# Antibody mutations against an HPr-rel-A system PqqD family peptide chaperone

Target, a chaperone from Oxalobacteraceae: MKWRAIAGGSSMRNWGDEYVVYNPLSGDSHLLGLAGGQILLKLQQAPLDSKALMEQLATDWQFDSEQDAIAQIDALLTDLGALALIERA

Starting antibody Fv, numbered sequentially along each chain: VH: QVQLVQSGAEVKKPGSSVKVSCKASGGNFLKSSTHWVRQAPGQGLEYLGYINPGFEKTNYNEKFKGRVTITADKSTSTAYMELSSLRSEDTAVYYCARGSPSDKGDGRNYWGQGTMVTVSS VL: DVVMTQSPLSLPVTLGQPASISCRSSQSLQFSPDINNLYWFQQRPGQSPRRLIYKASNRVSGVPDRFSGSGSGTDFTLKISRVEAEDVGVYYCMQSLESPRTFGQGTKLEIK

Predicted structure:
Amino acid sequence: MKWRAIAGGSSMRNWGDEYVVYNPLSGDSHLLGLAGGQILLKLQQAPLDSKALMEQLATDWQFDSEQDAIAQIDALLTDLGALALIERA
Amino acid sequence: QVQLVQSGAEVKKPGSSVKVSCKASGGNFLKSSTHWVRQAPGQGLEYLGYINPGFEKTNYNEKFKGRVTITADKSTSTAYMELSSLRSEDTAVYYCARGSPSDKGDGRNYWGQGTMVTVSS
Amino acid sequence: DVVMTQSPLSLPVTLGQPASISCRSSQSLQFSPDINNLYWFQQRPGQSPRRLIYKASNRVSGVPDRFSGSGSGTDFTLKISRVEAEDVGVYYCMQSLESPRTFGQGTKLEIK
């Protein structure tokens, strides 16, 4: 199941290990942690599912297992969807 | 190379709380999980939970529901485990461990030296 | 919780002889056809545990090749082909398929 960023994308600024995100459709600002921000950036490039996100993140992140990684990514995708920053593709 | 250094031994009374620290050096603190495991004297290993500080996600063994809290401070690369409402059966050595199997890596993980927590009246 | 049962719990072995430790889980640990979420750890006297085997059969880098893991589903085995004095300690299996992660009771390996 793929996700995509909202139409037009969100404005994002990296501040160390956090991201400040402005959603132009809602007018809301959000503070995301490192993983949430990186996932949102990747989704702004292309629609991806949790497995593809795991594979892209694995070049840099150390996951305990594929099962743990997918579960953590799915939880973040749900959170980002609830913030209206991403939607089902 | 990853090194994990834990806080020193603690003696606590029943009903109190303990907070054990685990400072990491080497590796990338935010991009891997810190796990907590305990071992009562003469007994086996028991899993408590983990935190992934970059995902800001935790997982807890439900046996300790409401009594265990795992946190991380990214500015100091330190994970913490707090256990509340202590009982005599919580007397144990508490370990932190970091790292995960990598499909392309060497399979290593890293453990702290352990922190003895003694709960006695 | 997934129950992990080790056998034997005490394992006296003559130096140079093989040793075998069994681990059984109360449910299958198979995540996918090639992946079983079963791990083996060694704890030498007075030391923290260390991982020996990951995903049932993969030896951690730096672990001697006399250690091998095998099995799938619910039945797993750790073998030491020729026991050395440094192998004294307690061996634990662990599953990581279901939350919470659970360990076997441990097998104490001693030189007789």

Nothing here is measured; all structures and outcomes are computed predictions.

## The heavy loops and their light-chain neighbours

Trial 1 is heavy K31M+S100V. Heavy K31 lies against target L34, D60 and W61, forming a salt bridge with D60 and a backbone hydrogen bond with Q62, which heavy S100 grazes. Does this pair sacrifice binding strength?

Prediction: Yes, strength is sacrificed, so the starting design remains the reference, the best so far and the base for each trial. Methionine keeps the packing and backbone bond but cannot pair with target D60, while valine still only grazes Q62. The missing charge is the likelier cause.

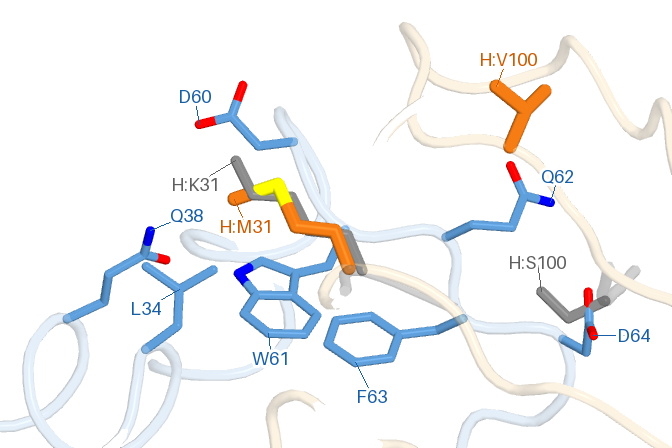
Heavy K31M+S100V, with old side chains gray, new ones orange, and target L34, Q38, D60, W61, Q62, F63 and D64 blue. Each close-up shows one of several predicted models, with close polar atoms joined by dashes; some don't hold up in repeat predictions, and the text doesn't count them.

Trial 2 is heavy S33Y+F55V + light L97Y. Heavy S33 hydrogen-bonds to target D64, heavy F55 nestles among target A35, W61, F63, Q72, I73 and L76, and light L97 brushes target Q67. Does this variant enhance binding?

Prediction: No, it reduces binding. The antibody docks differently, with heavy Y33 against target F63, D64 and S65, and light Y97 bonded to the backbone of target A35 and Q62. Valine finds no lasting contact, probably being too small for the largely hydrophobic patch that phenylalanine fills.

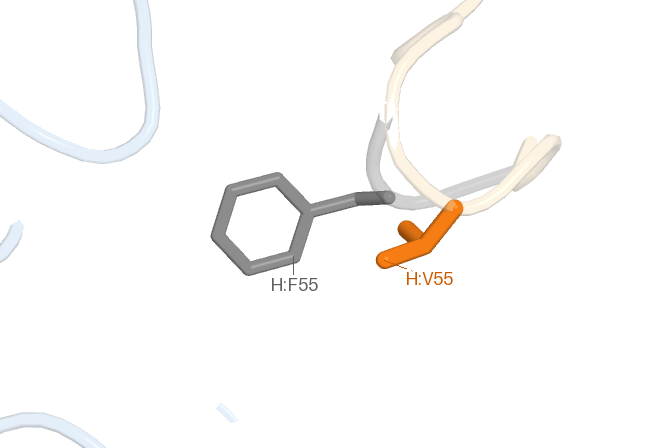
Heavy F55V, with the old binder laid onto the new pose and no target residue near enough to draw.

Trial 3 is heavy H35Y+G54Y+S100T. Heavy H35 hydrogen-bonds to target D64, heavy G54 shares a backbone bond with target A35, and heavy S100 skims target Q62. Would this variant outcompete the reference?

Prediction: No, plausibly it would lose by a wide margin. Heavy Y54 reaches target L34, A35, Q38 and W61, but the pose shifts: heavy L30 and K31 leave target L34, and heavy Y35 and T100 hardly reach target D64. The added bulk may displace established contacts.

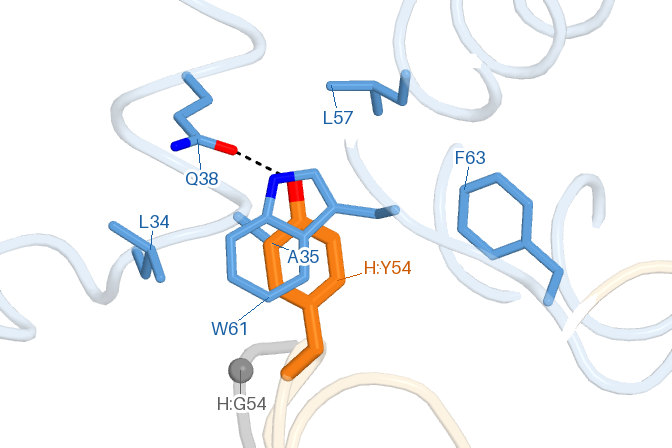
Heavy G54Y with target L34, A35, Q38, L57, W61 and F63.

Trial 4 is heavy E56N+D103R + light L97W. Heavy E56 grazes target G33, heavy D103 has no stable partner, and light L97 brushes target Q67. How does this variant fare against the reference?

Prediction: It fares worse. Tryptophan rests on target Q67, and neither new heavy residue engages the target. These contacts do not explain the loss.

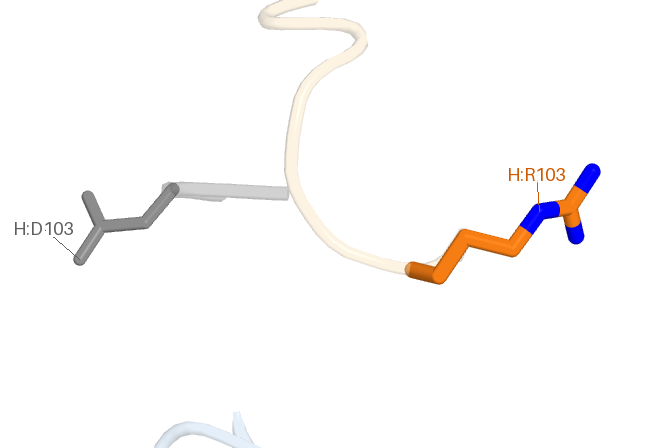
Heavy D103R, with the old binder laid onto the new pose and no target residue within drawing range.

Trial 5 is heavy K57R + light F31Y. Heavy K57 touches target L76 and pairs with D79, while light F31 leans on target Q67. What is the likely effect?

Prediction: Likely a gain in binding, and this variant becomes the reference. Arginine keeps the salt bridge to target D79 and now touches A75; tyrosine spans target E66 and Q67. Preserving the charge and the ring may allow a finer fit, though neither mutation is tested alone.

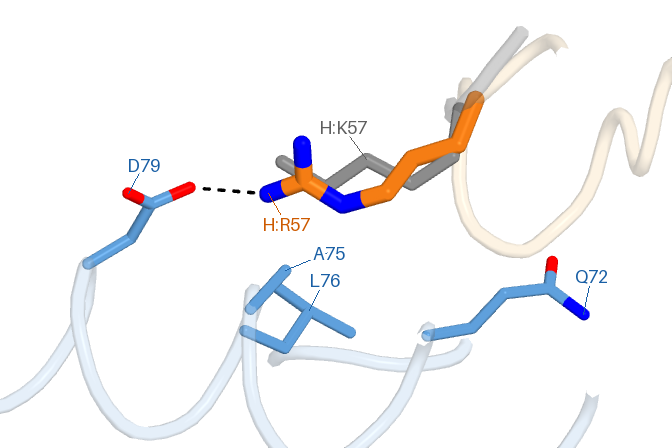
Heavy K57R with target Q72, A75, L76 and D79.

## Around target D60, W61 and Q62

Trial 6 is heavy S32A + light E98T. Heavy S32 sits against target Q62, and light E98 makes no lasting contact. Does this pair sacrifice binding strength?

Prediction: No, strength is about preserved, and the reference stays. Alanine still meets target Q62, suggesting that the serine hydroxyl is dispensable, and threonine remains unengaged. A salt bridge from heavy K74 to target E18 disappears without evident cost.

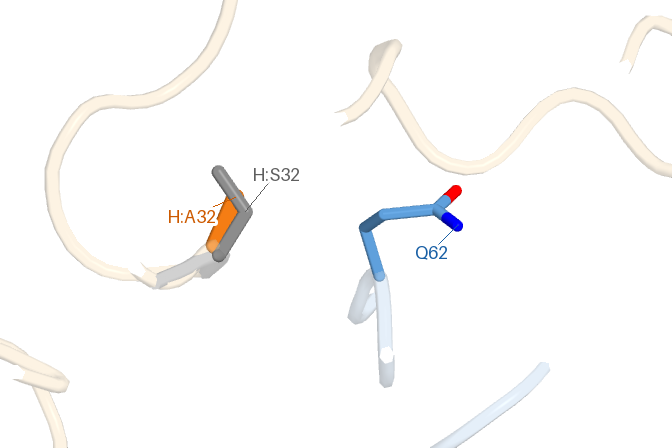
Heavy S32A with target Q62.

Trial 7 is heavy K31S+G99R + light S96G. Heavy K31 holds target L34, D60, W61 and Q62. Heavy G99 only skims target Q62 and D64, as light S96 does target S65 and Q67. Does this variant enhance binding?

Prediction: No, it reduces binding. Arginine bonds to the backbone of target F63, but the short serine gives up L34 and D60. Heavy Y50 also leaves target D68, and light K55 loses its salt bridge to target E66. Together these losses probably outweigh the new bond.

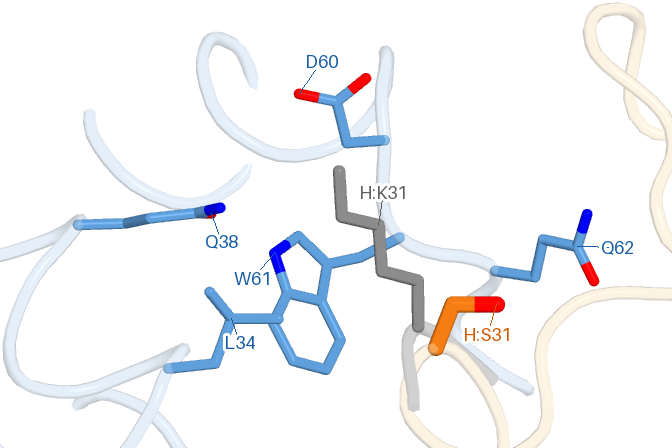
Heavy K31S with target L34, Q38, D60, W61 and Q62.

Trial 8 is heavy L30Y+S32H+E56H. Heavy L30 rests on target D17 and L34, heavy S32 meets target Q62, and heavy E56 grazes target G33. Would this variant outcompete the reference?

Prediction: No, plausibly it would lose heavily. The antibody cannot be placed reliably, so its new contacts are unknown. Rings on either side of heavy K31 might crowd the loop.

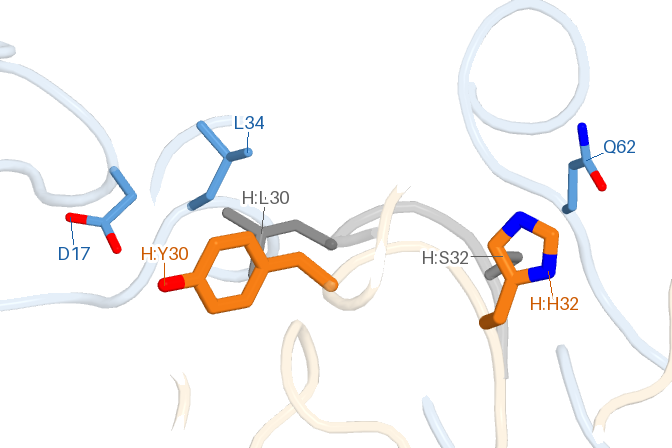
Heavy L30Y+S32H with target D17, L34 and Q62.

Trial 9 is heavy S100G+S102P, both in CDR-H3. Heavy S100 brushes target Q62, while heavy S102 has no regular partner. How does this variant compare with the reference?

Prediction: It fares about equally and is not kept. Proline settles against target Q62, and glycine skims Q62 and F63. Extra contact here seems to add little.

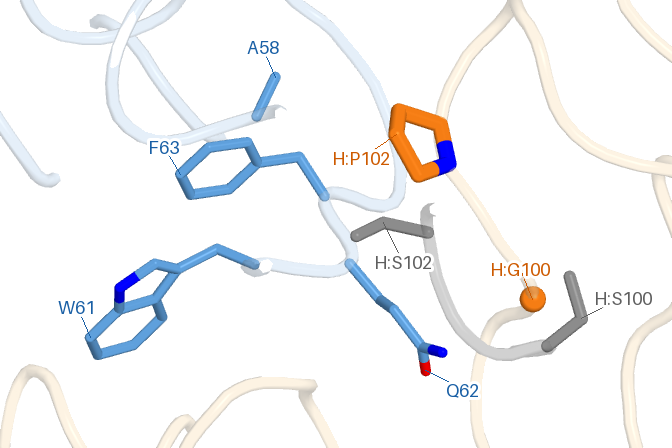
Heavy S100G+S102P with target A58, W61, Q62 and F63, the old binder laid onto the new pose.

Trial 10 is heavy K31I+N52D. Heavy K31 pairs with target D60 beside L34 and W61; heavy N52 lightly touches target W61 and Q72. What is the likely effect?

Prediction: Likely a large loss in binding. No dependable pose emerges. Removing a positive charge while adding a negative one may suit this acidic surface poorly.

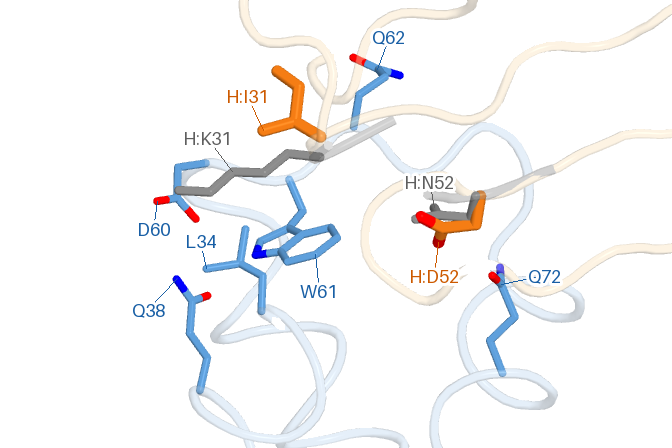
Heavy K31I+N52D laid onto the earlier design's pose, with target L34, Q38, D60, W61, Q62 and Q72.

## The acidic stretch from target D64 to D68

Trial 11 is heavy Y50H+E56K + light Y31E. Heavy Y50 lies against target D68, heavy E56 grazes target G33, and light Y31 covers target E66 and Q67. Do these mutations sacrifice binding strength?

Prediction: Yes, a great deal of it. Lysine pairs with target E18, but histidine scarcely reaches D68. Glutamate bonds to the backbone of target Q67 yet sits close to E66, which loses its salt bridge with light K55. Repulsion between the acids probably contributes.

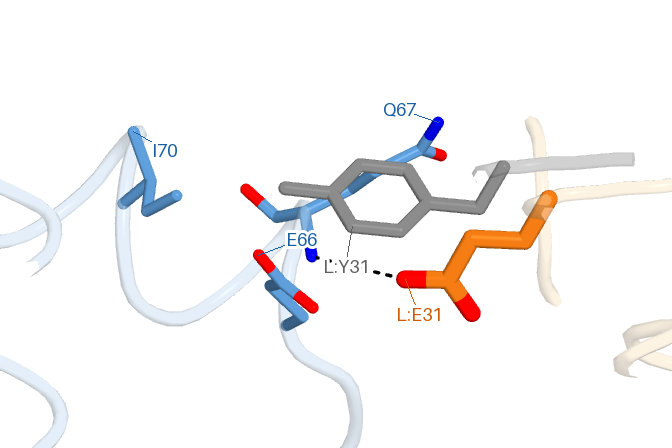
Light Y31E with target E66, Q67 and I70.

Trial 12 is heavy K31M+H35R. The lysine forms a salt bridge with target D60, and the histidine touches and hydrogen-bonds to target D64. Does this variant enhance binding?

Prediction: No, it reduces binding sharply. Heavy R35 and light R101 both gain salt bridges to target D64, while those to target D60 and E18 vanish. New charge pairs apparently cannot make up for the original arrangement.

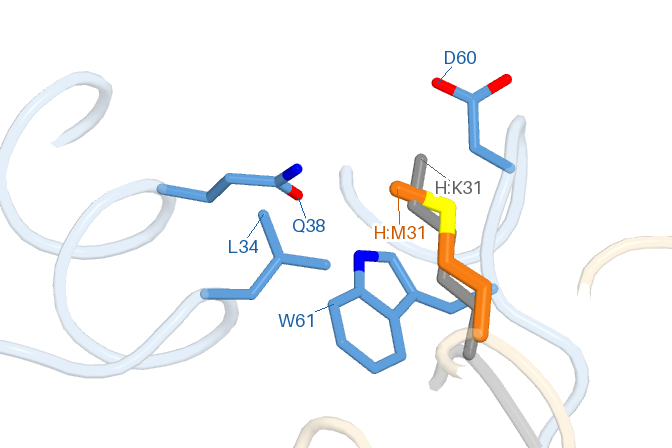
Heavy K31M with target L34, Q38, D60 and W61.

Trial 13 is heavy H35R+S100Y. Heavy H35 bonds to target D64, and heavy S100 skims target Q62. Would this variant outcompete the reference?

Prediction: No, plausibly it would lose. Arginine pairs with target D64 and D68, and tyrosine still only skims Q62, so the contacts offer no clear cause. With heavy K31 intact this time, the result hints that histidine fits heavy position 35 better than the longer arginine.

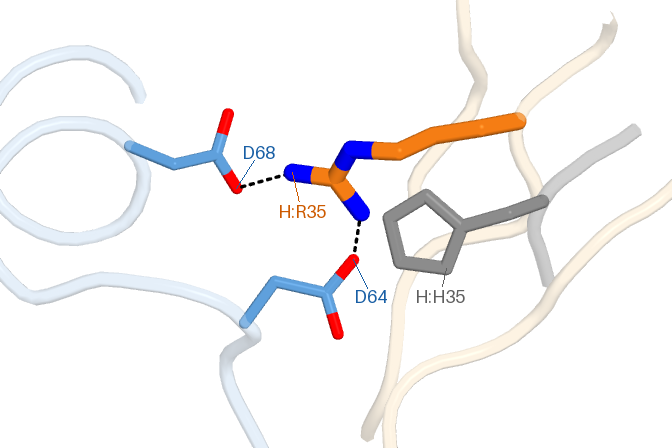
Heavy H35R with target D64 and D68.

Trial 14 is heavy S100N + light Y31F. Heavy S100 grazes target Q62, and light Y31 rests on target E66 and Q67. Briefly, how does this variant fare against the reference?

Prediction: It fares about equally, so the reference keeps its tyrosine. Both replacements retain those contacts. The ring seems to matter more than its hydroxyl, which points tentatively to heavy K57R as the source of the gain in trial 5.

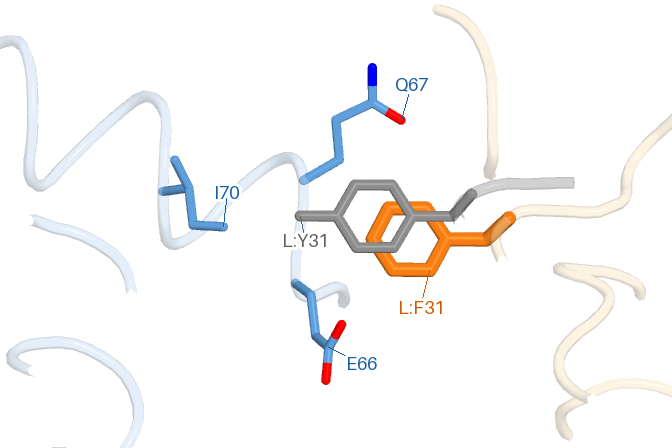
Light Y31F with target E66, Q67 and I70.

Trial 15 is light S96A+E98T+R101F, all in CDR-L3. Light S96 brushes target S65 and Q67, light E98 is unengaged, and light R101 forms a salt bridge with target D68. What is the likely effect?

Prediction: Likely a gain in binding, making this the new reference. Phenylalanine lies against target S65, to which the alanine backbone now bonds; threonine stays free. Target D68 trades its salt bridge for hydrogen bonds from heavy Y50 and light S99. A closer loop fit may be responsible, with light E98T the least likely contributor given trial 6.

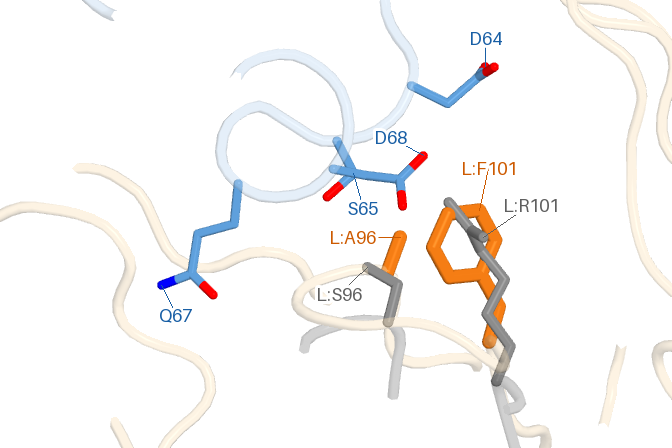
Light S96A+R101F with target D64, S65, Q67 and D68.

## In and beside the contact loops

Trial 16 is heavy G105K + light S32N+P100I. None of the original residues consistently touches the target. Do these mutations sacrifice binding strength?

Prediction: No, strength improves, and this variant becomes the reference. The replacements make no lasting contact either, although light S99 now rests against target D68. Replacing the adjacent proline might let that loop settle, but direct contacts leave the gain unexplained.

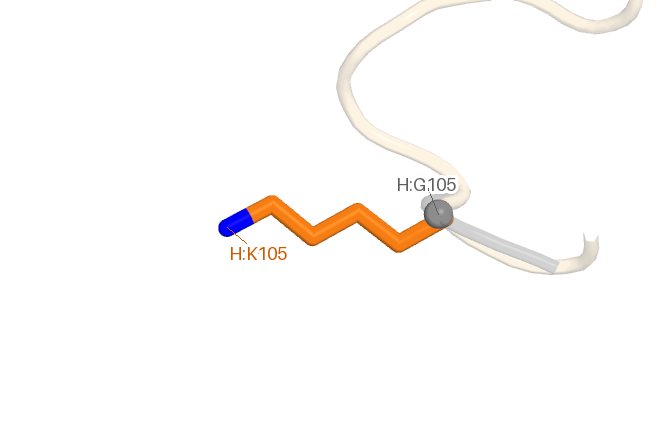
Heavy G105K, with no target residue close enough to draw.

Trial 17 is heavy K31V + light N37Y+L97S. Heavy K31 engages target L34, D60, W61 and Q62, light N37 hydrogen-bonds to target E66, and light L97 touches target Q67 while its backbone bonds to S65. Does this variant enhance binding?

Prediction: No, it greatly reduces binding. Tyrosine adds contact at target S65 and E66, but valine abandons L34 and D60, and serine offers only a backbone bond to Q67. Losing the lysine again looks costly, though the light mutations may share the blame.

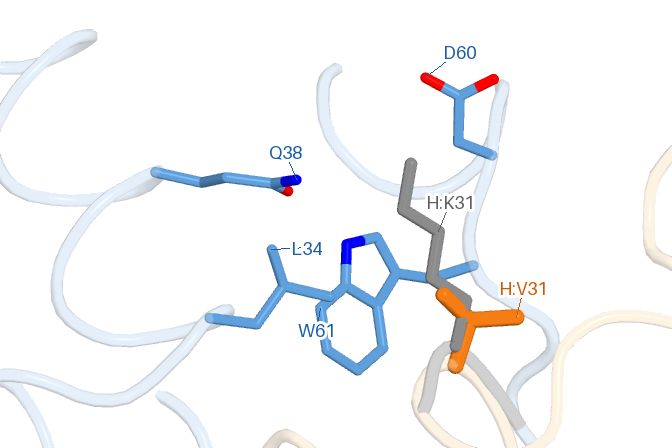
Heavy K31V with target L34, Q38, D60 and W61.

Trial 18 is heavy L30Q+S32P+R57F. Heavy L30 touches target D17 and L34, heavy S32 meets target Q62, and heavy R57 now lies on target Q72. Would this variant outcompete the reference?

Prediction: No, plausibly it would lose. Glutamine adds a hydrogen bond to target D17 and phenylalanine reaches A75, but proline leaves Q62. The bonds from heavy K31 to target Q62 and heavy H35 to target D64 also break, perhaps because proline distorts CDR-H1.

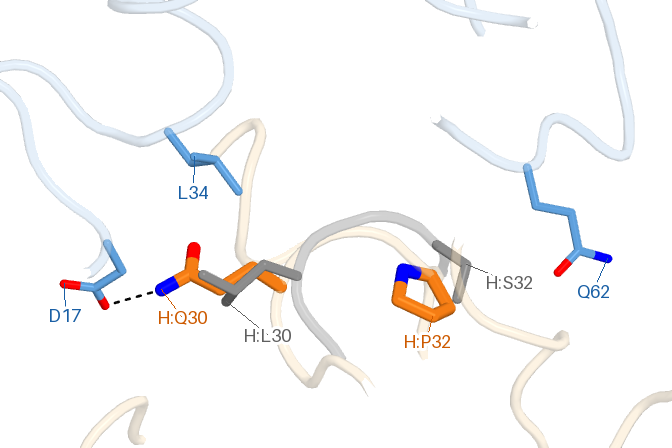
Heavy L30Q+S32P with target D17, L34 and Q62.

## The whole interface

The best design comes from trial 16 and carries heavy K57R+G105K and light F31Y+S32N+S96A+E98T+P100I+R101F. It is predicted to bind far better than the start, with a confidently modelled interface.

Its sequence: VH: QVQLVQSGAEVKKPGSSVKVSCKASGGNFLKSSTHWVRQAPGQGLEYLGYINPGFERTNYNEKFKGRVTITADKSTSTAYMELSSLRSEDTAVYYCARGSPSDKKDGRNYWGQGTMVTVSS VL: DVVMTQSPLSLPVTLGQPASISCRSSQSLQYNPDINNLYWFQQRPGQSPRRLIYKASNRVSGVPDRFSGSGSGTDFTLKISRVEAEDVGVYYCMQALTSIFTFGQGTKLEIK

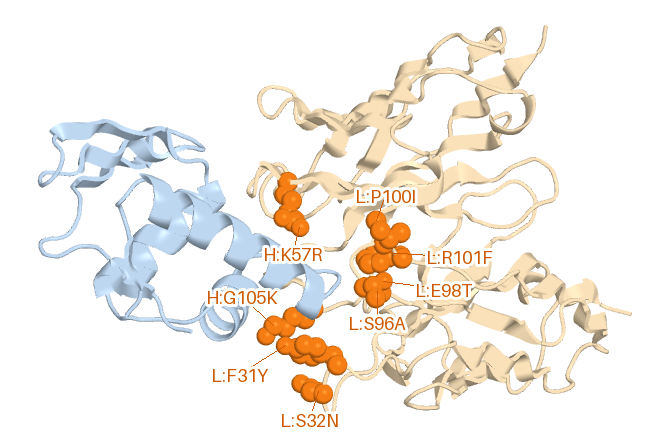
The final complex, with the target pale blue, the binder pale orange, and side chains that differ from the start as orange spheres.

On the heavy chain, the predictions favor lysine at 31, whose long stem lies along target L34 and W61 while its charge meets D60. They also favor histidine at 35 for target D64, tyrosine at 50 for D68, glycine at 54 beside A35, and phenylalanine at 55 in the hydrophobic patch around W61, F63, I73 and L76. Arginine suits heavy 57, although it ends up against target Q72 rather than paired with D79.

On the light chain, they favor an aromatic ring at 31, asparagine at 37 and lysine at 55 around target E66. Light A96, L97, S99 and F101 follow the target from D64 to D68 with uncharged packing and hydrogen bonds.

Because the mutations come in groups, these preferences are inferences. The predictions argue against acids near target E66, bulk or proline beside heavy K31, and giving up established packing or backbone bonds merely to add contacts elsewhere.